# Tuning a nanobody against Brevundimonas peptidase S1

Target, peptidase S1 from Brevundimonas: MKSLFLTAGAVALALCASSASAQQTINLSAGFLPDPVEVDIYSGGPNDASDLGGSCVGSIAGSPDVVVNFRSQGGALSFSHVSGGDTSLIINGPDGRYYCNDDSNGLNPVLTWGSAPSGQYDVWVGAVGEPTGGTLLISESPL

Starting nanobody binder, numbered sequentially along the chain: QVQLQESGGGLVQAGGSLRLSCAASGNISSRSYTGWYRQAPGKEREFVAAIISTTKTFYADSVKGRFTISRDNAKNTVYLQMNSLKPEDTAVYYCASGARYYWGQGTQVTVSS

This is the structural model for those sequences.
């Protein structure tokens, strides 16, 4: 399951422990509105994304910041994190592979599928510099 | 494809104001974000401001409260209003749209003391 809980997992009368960072899950089908979907995400975490290999960089949380379940019709899907700081974007796609972008010379990272598969996209926003707040955009148009 | 053209740069005294424009042409969504970046001599290009909607804007700490980014969708143009300019704001200012595939040629801003 992939629900983000502001109050996830509460048991009646019993204390229900939640993770220190709340994870958010978004379910989208092709043609979604609003487009783009906007999710406020603070970058960073204790883990080094370079351990994933490839072009992955930045400090990331232990769990995805956002999980997106997308029901595709074969069109495009793009993700970008817009912020005033230096961030990276790490996505584990439905195929299980990690995709990374860190256009970190003060640029905002973008990852785009030209023909996006249906399934689960686990999204992290990494801090390349100091952690910063920003907005994750999810769109079927170029970002 | 998209083409971007910056304008509005120039020489201004410290404390003055300038408004930069970034006019876009081509097939770009009016909801695509646009950003302003700058590069001073000998330094790397740095983020200045971005707009994704009329209610979602972002600024580098060094310009907050002095610079305002806005969009005129009818003219397909993004503006950067720069007030209370300082000599350290001297740089070539670039606009970018989309996934950084679309950059302008840059406009020089020089702030004299």

The structures and effects described are computed predictions, and real binding may differ.

1. The first trial applies S32->G + S53->G + A99->L to the starting design, our initial reference. S32 (CDR1) and S53 (CDR2) graze target P142 and E38, respectively. A99 (CDR3) rests on target V110 and makes a backbone hydrogen bond with L143. With these swaps, engagement with the target will likely be enhanced. L99 keeps that bond and reaches target S80 and L143, while the glycines make no lasting contact and binder R31 lets go of target D35 and P36. Leucine may fill space that alanine leaves empty, though its share of the gain is unknown. This variant becomes the reference.

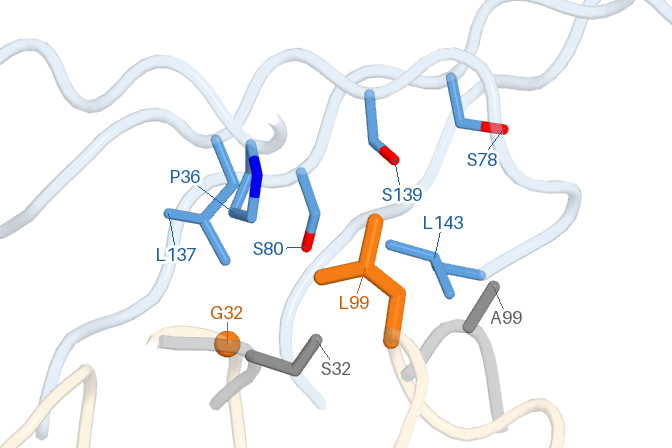
A99->L and S32->G near target S80, L137 and L143, with the old binder overlaid on the new pose; old side chains are gray, new ones orange and target residues blue. In every panel, a dashed line is a polar contact in that particular model; only those that persist from model to model count as bonds in the text.

2. Next comes S29->D + Y59->K + L99->W + R100->K. S29 has no stable contact, Y59 brushes target G84, and L99 lies against target S80 and L143. R100 forms a salt bridge with target D103, leans on L107 and hydrogen-bonds to the N108 backbone. The variant is one to drop, predicted to bind far worse. No reliable pose emerges. Tryptophan may be too bulky at 99, but any of the swaps could contribute.

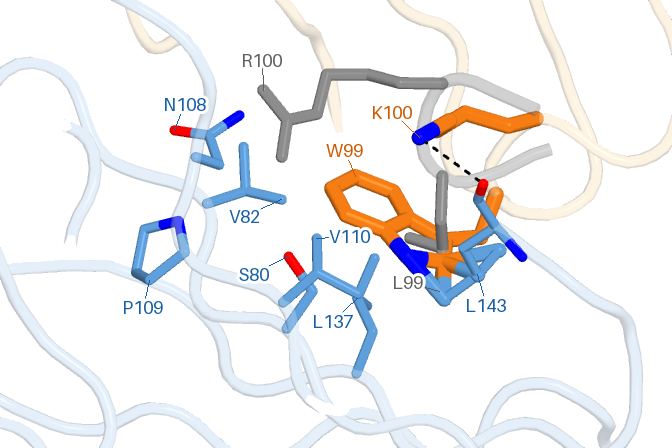
L99->W and R100->K near target S80, N108, V110 and L143.

3. In I52->L + R100->G, the CDR2 isoleucine being replaced sits against target E38, V82, T135 and L137, and the arginine holds target D103, L107 and N108. Predicted affinity comes out far behind the reference, and the binder's placement is uncertain. Glycine removes the whole side chain and may loosen CDR3, a plausible cost, although neither swap is tested alone.

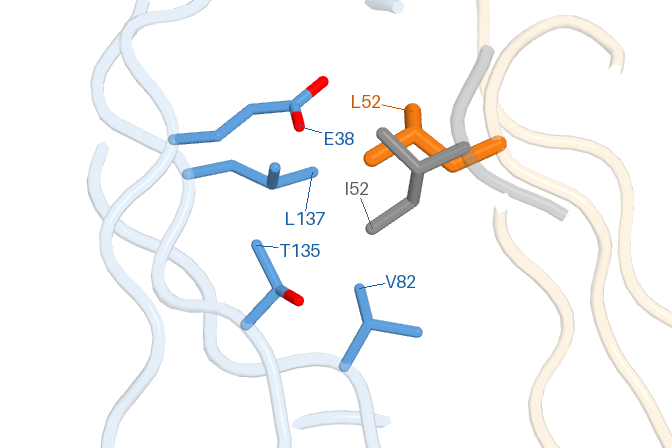
I52->L beside target E38, V82, T135 and L137.

4. I52->L + G98->D + R100->Q changes the same two contact residues along with G98, which lightly touches target P142 and L143. The combination is predicted to be strongly unfavorable for binding. With no dependable pose to inspect, the contacts cannot tell us which swap is responsible.

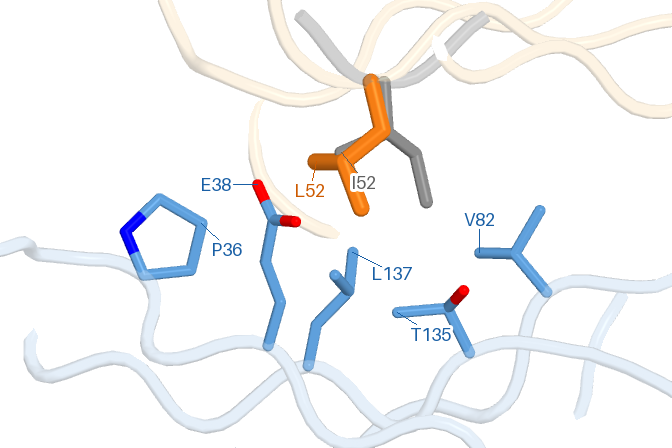
I52->L with target P36, E38, V82, T135 and L137.

5. Now consider I52->L + T54->S + F58->Y + R100->Q. I52 and R100 sit as before, T54 has no regular partner, and F58 covers target V82, S83 and G134. The predicted result is a large gain over the reference, and this variant takes its place.

   L52 keeps isoleucine's neighbors. S54 and the G53 backbone hydrogen-bond to target E38, and Y58 adds hydrogen bonds to target T135, including its backbone. Q100 gives up the salt bridge but stays bonded to target N108. In the binder's framework, Y37 now bonds to target N108 and R45 meets L107. The new polar contacts probably outweigh what is lost, which includes K56's salt bridge to target E38 and L99's backbone bond. Since I52->L and R100->Q also appear in trial 4, neither is harmful in every setting.

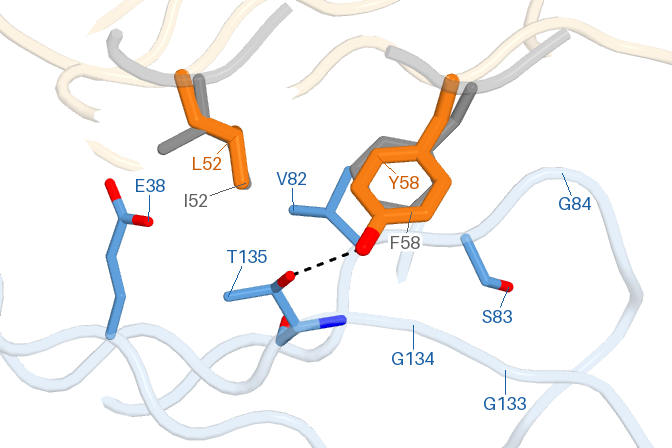
F58->Y and I52->L among target E38, V82, S83 and T135.

6. S30->I + T34->A + G98->D alters two CDR1 residues with no lasting target contact, plus the glycine that skims target P142. This is likely a far poorer binder than the reference, and it finds no convincing pose. The old contacts are too sparse to explain the loss, so an effect on loop shape is possible.

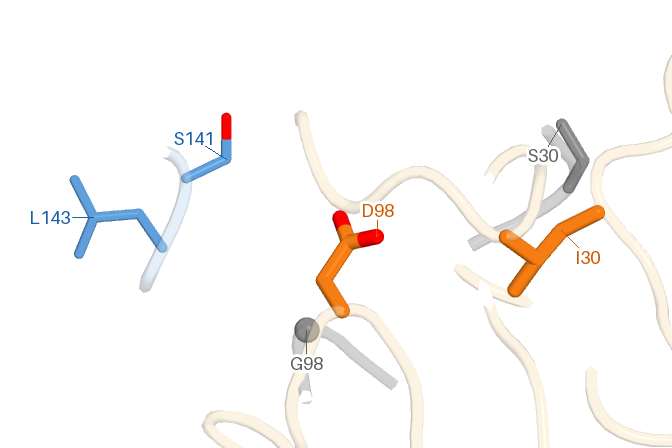
G98->D and S30->I overlaid on the earlier design's pose, with target S141 and L143.

7. R31->A + T34->A + G98->D again changes T34 and G98, this time with R31, which has no steady hold on the target. If the binder takes on these swaps, its engagement will likely be preserved at about the same level. A31 grazes target D35 and P36, D98 grazes L143, and binder E44 meets target N105. Binder Y101 moves from target P142 to L143, which Y102 releases. These small exchanges seem to cancel, and the reference stays.

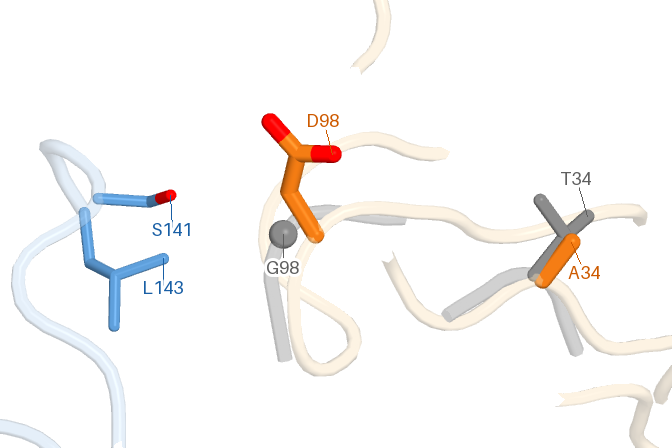
G98->D and T34->A, with target S141 and L143.

8. Y33->I + G53->D + K56->G replaces a tyrosine resting on target V82 and L137, a glycine whose backbone bonds to target E38, and a lysine paired with target D40. This variant is a discard, with much weaker predicted binding and no trustworthy pose. Adding a negative charge while removing a positive one probably suits the acidic E38 and D40 poorly. Losing the aromatic ring may add to the cost.

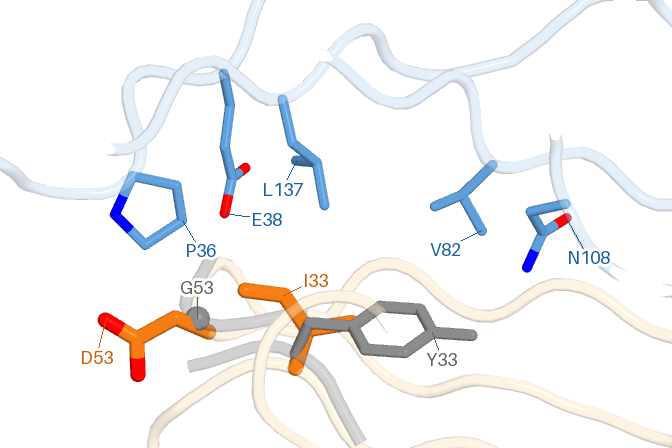
Y33->I and G53->D near target E38, V82 and L137.

9. In L52->D + G53->K + Y59->H, the outgoing leucine lies on target E38, V82, T135 and L137. G53 bonds to target E38, and Y59 just reaches target G84. Modelled affinity falls far behind the reference, with no settled pose. Aspartate would put a charge against hydrophobic side chains and near a like charge. Lysine might seem a match for E38, but position 53 may have little room.

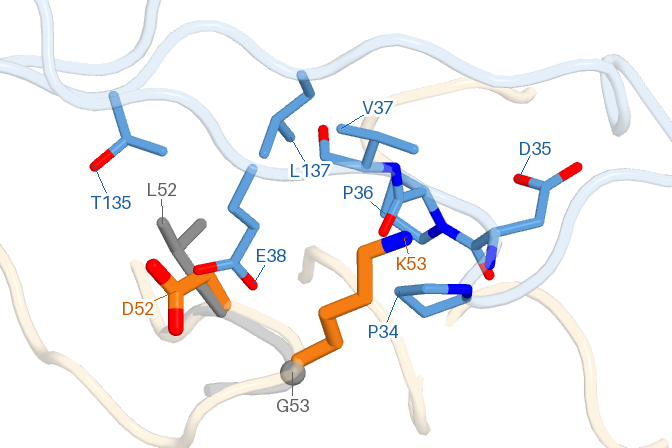
L52->D and G53->K overlaid on the earlier design's pose, near target E38, T135 and L137.

10. Y33->V + S54->N + Q100->I changes the ring on target V82 and L137, the serine bonded to target E38, and the glutamine bonded to the target N108 backbone. The set is expected to be very unfavorable for binding, and no clear pose is found. Valine covers less surface than tyrosine, asparagine has a different reach from serine, and isoleucine's side chain cannot hydrogen-bond. Each could weaken a separate anchor.

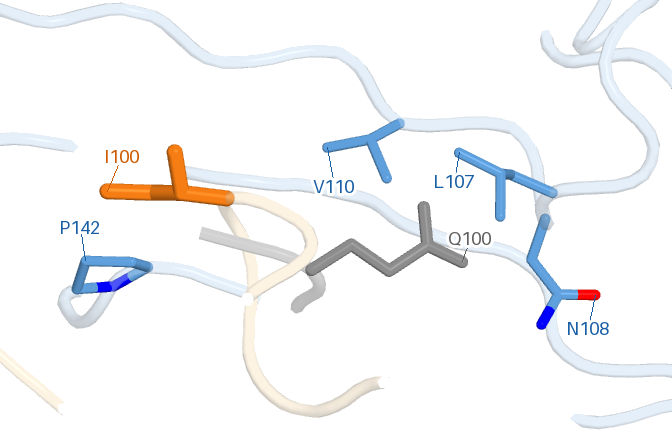
Q100->I near target L107, N108, V110 and P142.

11. Next is S54->Q + L99->F + Y102->K. S54 bonds to target E38, and L99 now nestles against target S78, L137 and S139. Y102 lies on target P142 and L143, bonding to the latter's backbone. For binding, the prediction is a large loss relative to the reference. The pose is unresolved, but glutamine may overshoot E38, and lysine offers no ring to lay against proline.

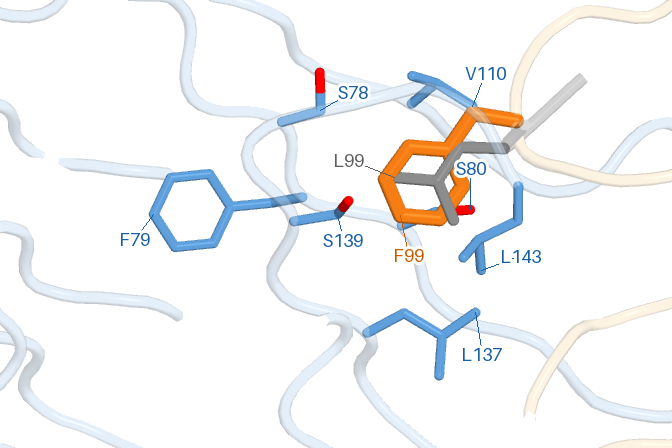
L99->F near target S78, S80, L137 and S139.

12. I28->V + L52->N + Y102->K involves I28, in faint contact with target L143, and L52, on the target patch around V82 and L137. It also changes Y102, on target P142 and L143. The variant is likely a much poorer binder than the reference, with no credible pose. Asparagine is close to leucine in size but polar, so it may suit that patch badly. The repeated Y102->K is another suspect.

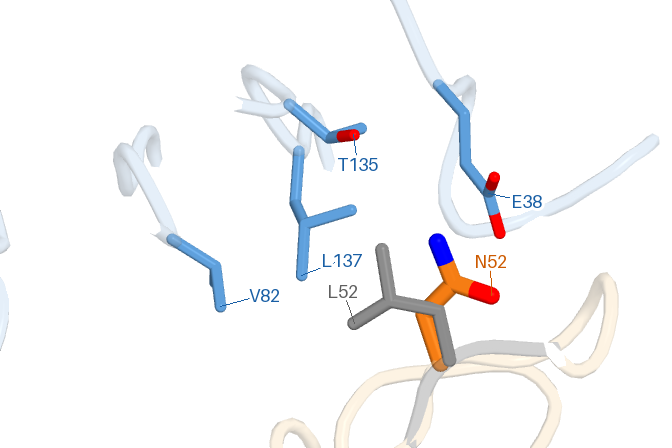
L52->N overlaid on the earlier design's pose, beside target E38, V82, T135 and L137.

13. I28->P + S54->Y + Y102->H revisits the light touch on target L143, the bonds to target E38, and the ring on target P142 and L143. With these swaps, engagement will likely be impaired. The binder shifts, and none of the new residues keeps a steady contact. Binder Y33, K56 and L99 gain contacts with target N108, E38 and V82, respectively. These apparently fail to make up for the lost anchors, which also include Y33 on target L137, Y37 on N108 and R45 on L107.

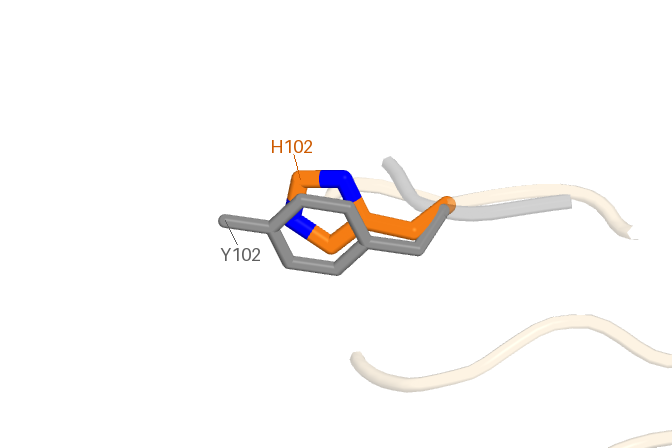
Y102->H with the old binder overlaid on the new pose and no target residue close enough to draw.

14. Y33->W + L52->W + Y59->W + Y101->R changes both Y33 and L52, which share target V82 and L137. Y59 skims target G84, and Y101 rests on target P142. This is a variant to leave behind, predicted to bind far worse and lacking a reliable pose. Two tryptophans aimed at one patch may crowd each other, though the other swaps cannot be cleared.

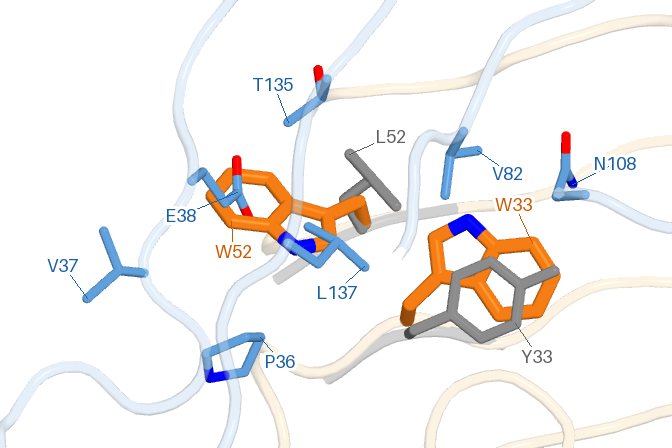
L52->W and Y33->W overlaid on the earlier design's pose, near target E38, V82 and L137.

15. In S30->I + R31->A + T55->G + G98->D, only G98 starts with even a slight steady contact, to target P142. Predicted affinity comes out ahead, making this the new reference. D98 still only brushes that proline, the other new residues have no regular partners, and binder Y101 takes over target L143 from Y102. The contacts do not explain the gain. G98->D is tolerated in both trials that include R31->A and fares badly in both that keep R31, which suggests, without proving, that the positions are coupled.

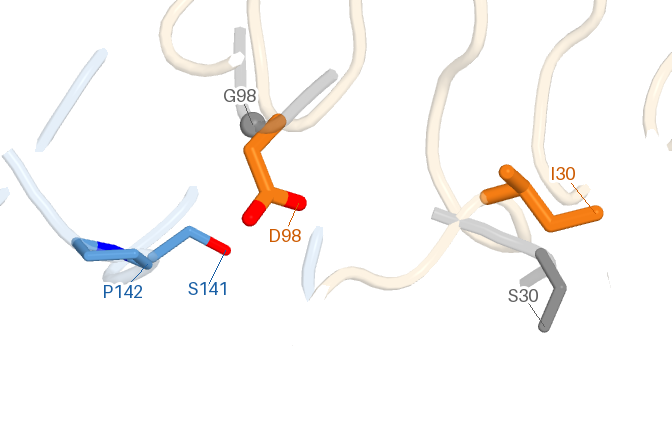
G98->D and S30->I, with target S141 and P142.

16. T34->A + Y59->F trims a threonine with no lasting target contact and takes the hydroxyl off a tyrosine that grazes target G84. The pair is predicted to be favorable for binding and is carried into the reference. Contacts are essentially unchanged, so any benefit may come from within the nanobody. T34->A has now appeared in a loss, a tie and a gain, a reminder to judge swaps in context.

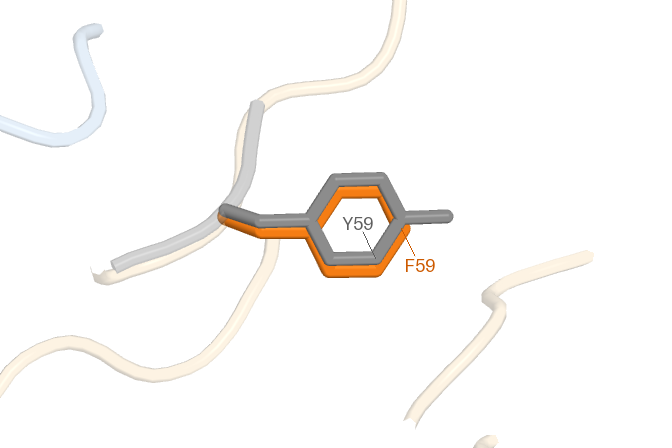
Y59->F, with no target residue close enough to draw.

17. Now take Y58->K + L99->Y + Y101->R + Y102->V. Y58 spans target V82, S83, G134 and T135, with hydrogen bonds to T135. L99 contacts target S78, S80, L137 and S139, Y101 covers target P142 and L143, and Y102 shares P142. The computed result for binding is a large loss relative to the reference.

    K58 keeps a bond to target T135 but loses its backbone and S83. Y99 touches only target L137 and L143, R101 bonds to the target P142 backbone but leaves L143, and V102 loses contact. Binder Y33 and D98 also slip off target L137 and P142. Reduced packing across the interface is the likely cost.

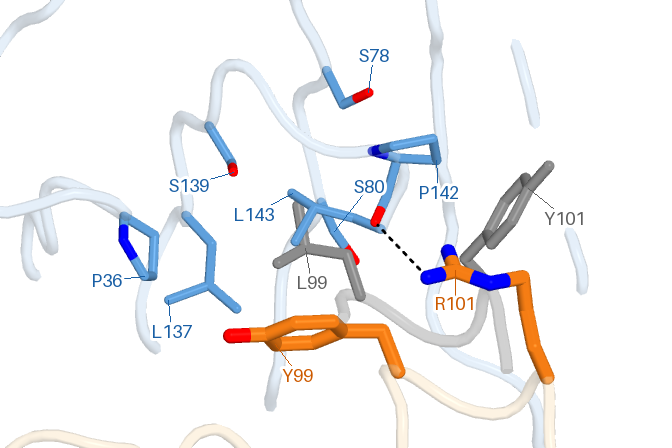
L99->Y and Y101->R near target S80, L137, P142 and L143.

18. Y58->E + D98->N + L99->F + Y101->W replaces Y58, L99 and Y101, placed as just described, and D98, which rests on target P142. This too is likely a far poorer binder than the reference. E58 keeps target V82 and S83 but loses the T135 bonds, and F99 trades target S78 for L143. N98, W101 and binder Y102 all lose target P142. Giving up the holds on both T135 and P142 plausibly explains the drop.

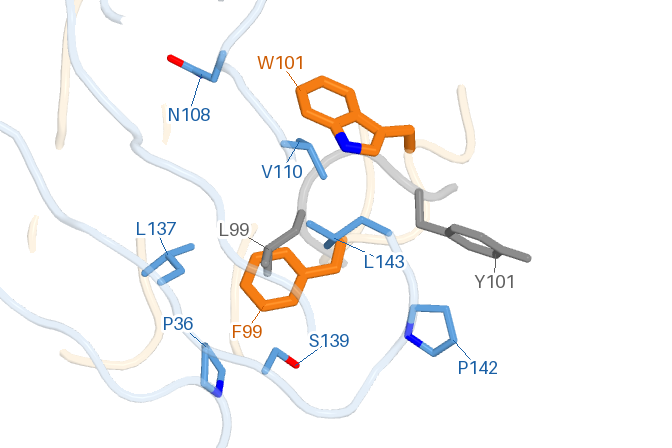
L99->F and Y101->W near target L137, S139, P142 and L143.

The best design is the reference from trial 16, which carries the swaps of trials 1, 5, 15 and 16. It is predicted to bind far better than the start, with a confidently modelled interface.

Final binder: QVQLQESGGGLVQAGGSLRLSCAASGNISIAGYAGWYRQAPGKEREFVAAILGSGKTYFADSVKGRFTISRDNAKNTVYLQMNSLKPEDTAVYYCASDLQYYWGQGTQVTVSS

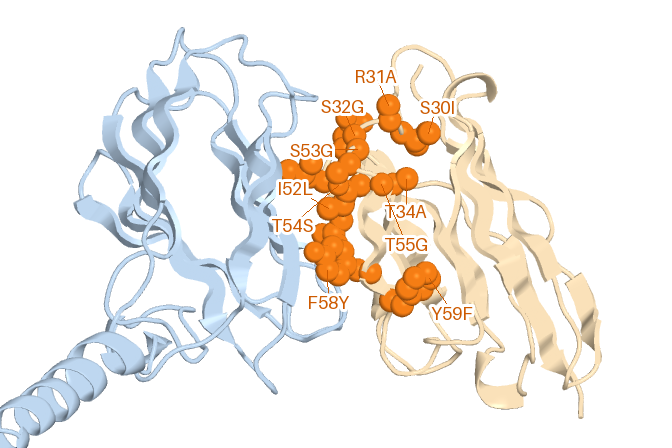
The whole final complex, with the target pale blue, the binder pale orange and side chains that differ from the start as orange spheres.

Because the swaps come in groups, the preferences at single positions remain inferences. On the target's strands, the predictions favor hydrophobic cover for V82 and L137 from binder Y33 and L52, with a mid-sized leucine at 99 reaching S78, S80, L137 and S139. They favor tyrosine at 58, whose ring packs while its hydroxyl can bond to target T135. The acidic target residues suit a compact G53 and S54 bonding to E38, and a positive K56 facing D40.

On the target's loops, the predictions favor a hydrogen-bonding glutamine at binder position 100 for N108, and tyrosines at 101 and 102 over P142 and L143. Framework residues Y37, R45, F47 and W103 complete the hold, mainly on target G106 to N108.

Variants predicted to bind worse suggest what to avoid in the binder: polar or very large residues at 52, charge at 53 or 58, larger side chains at 54, aromatic rings at 99, and replacements for the tyrosines at 33, 101 and 102.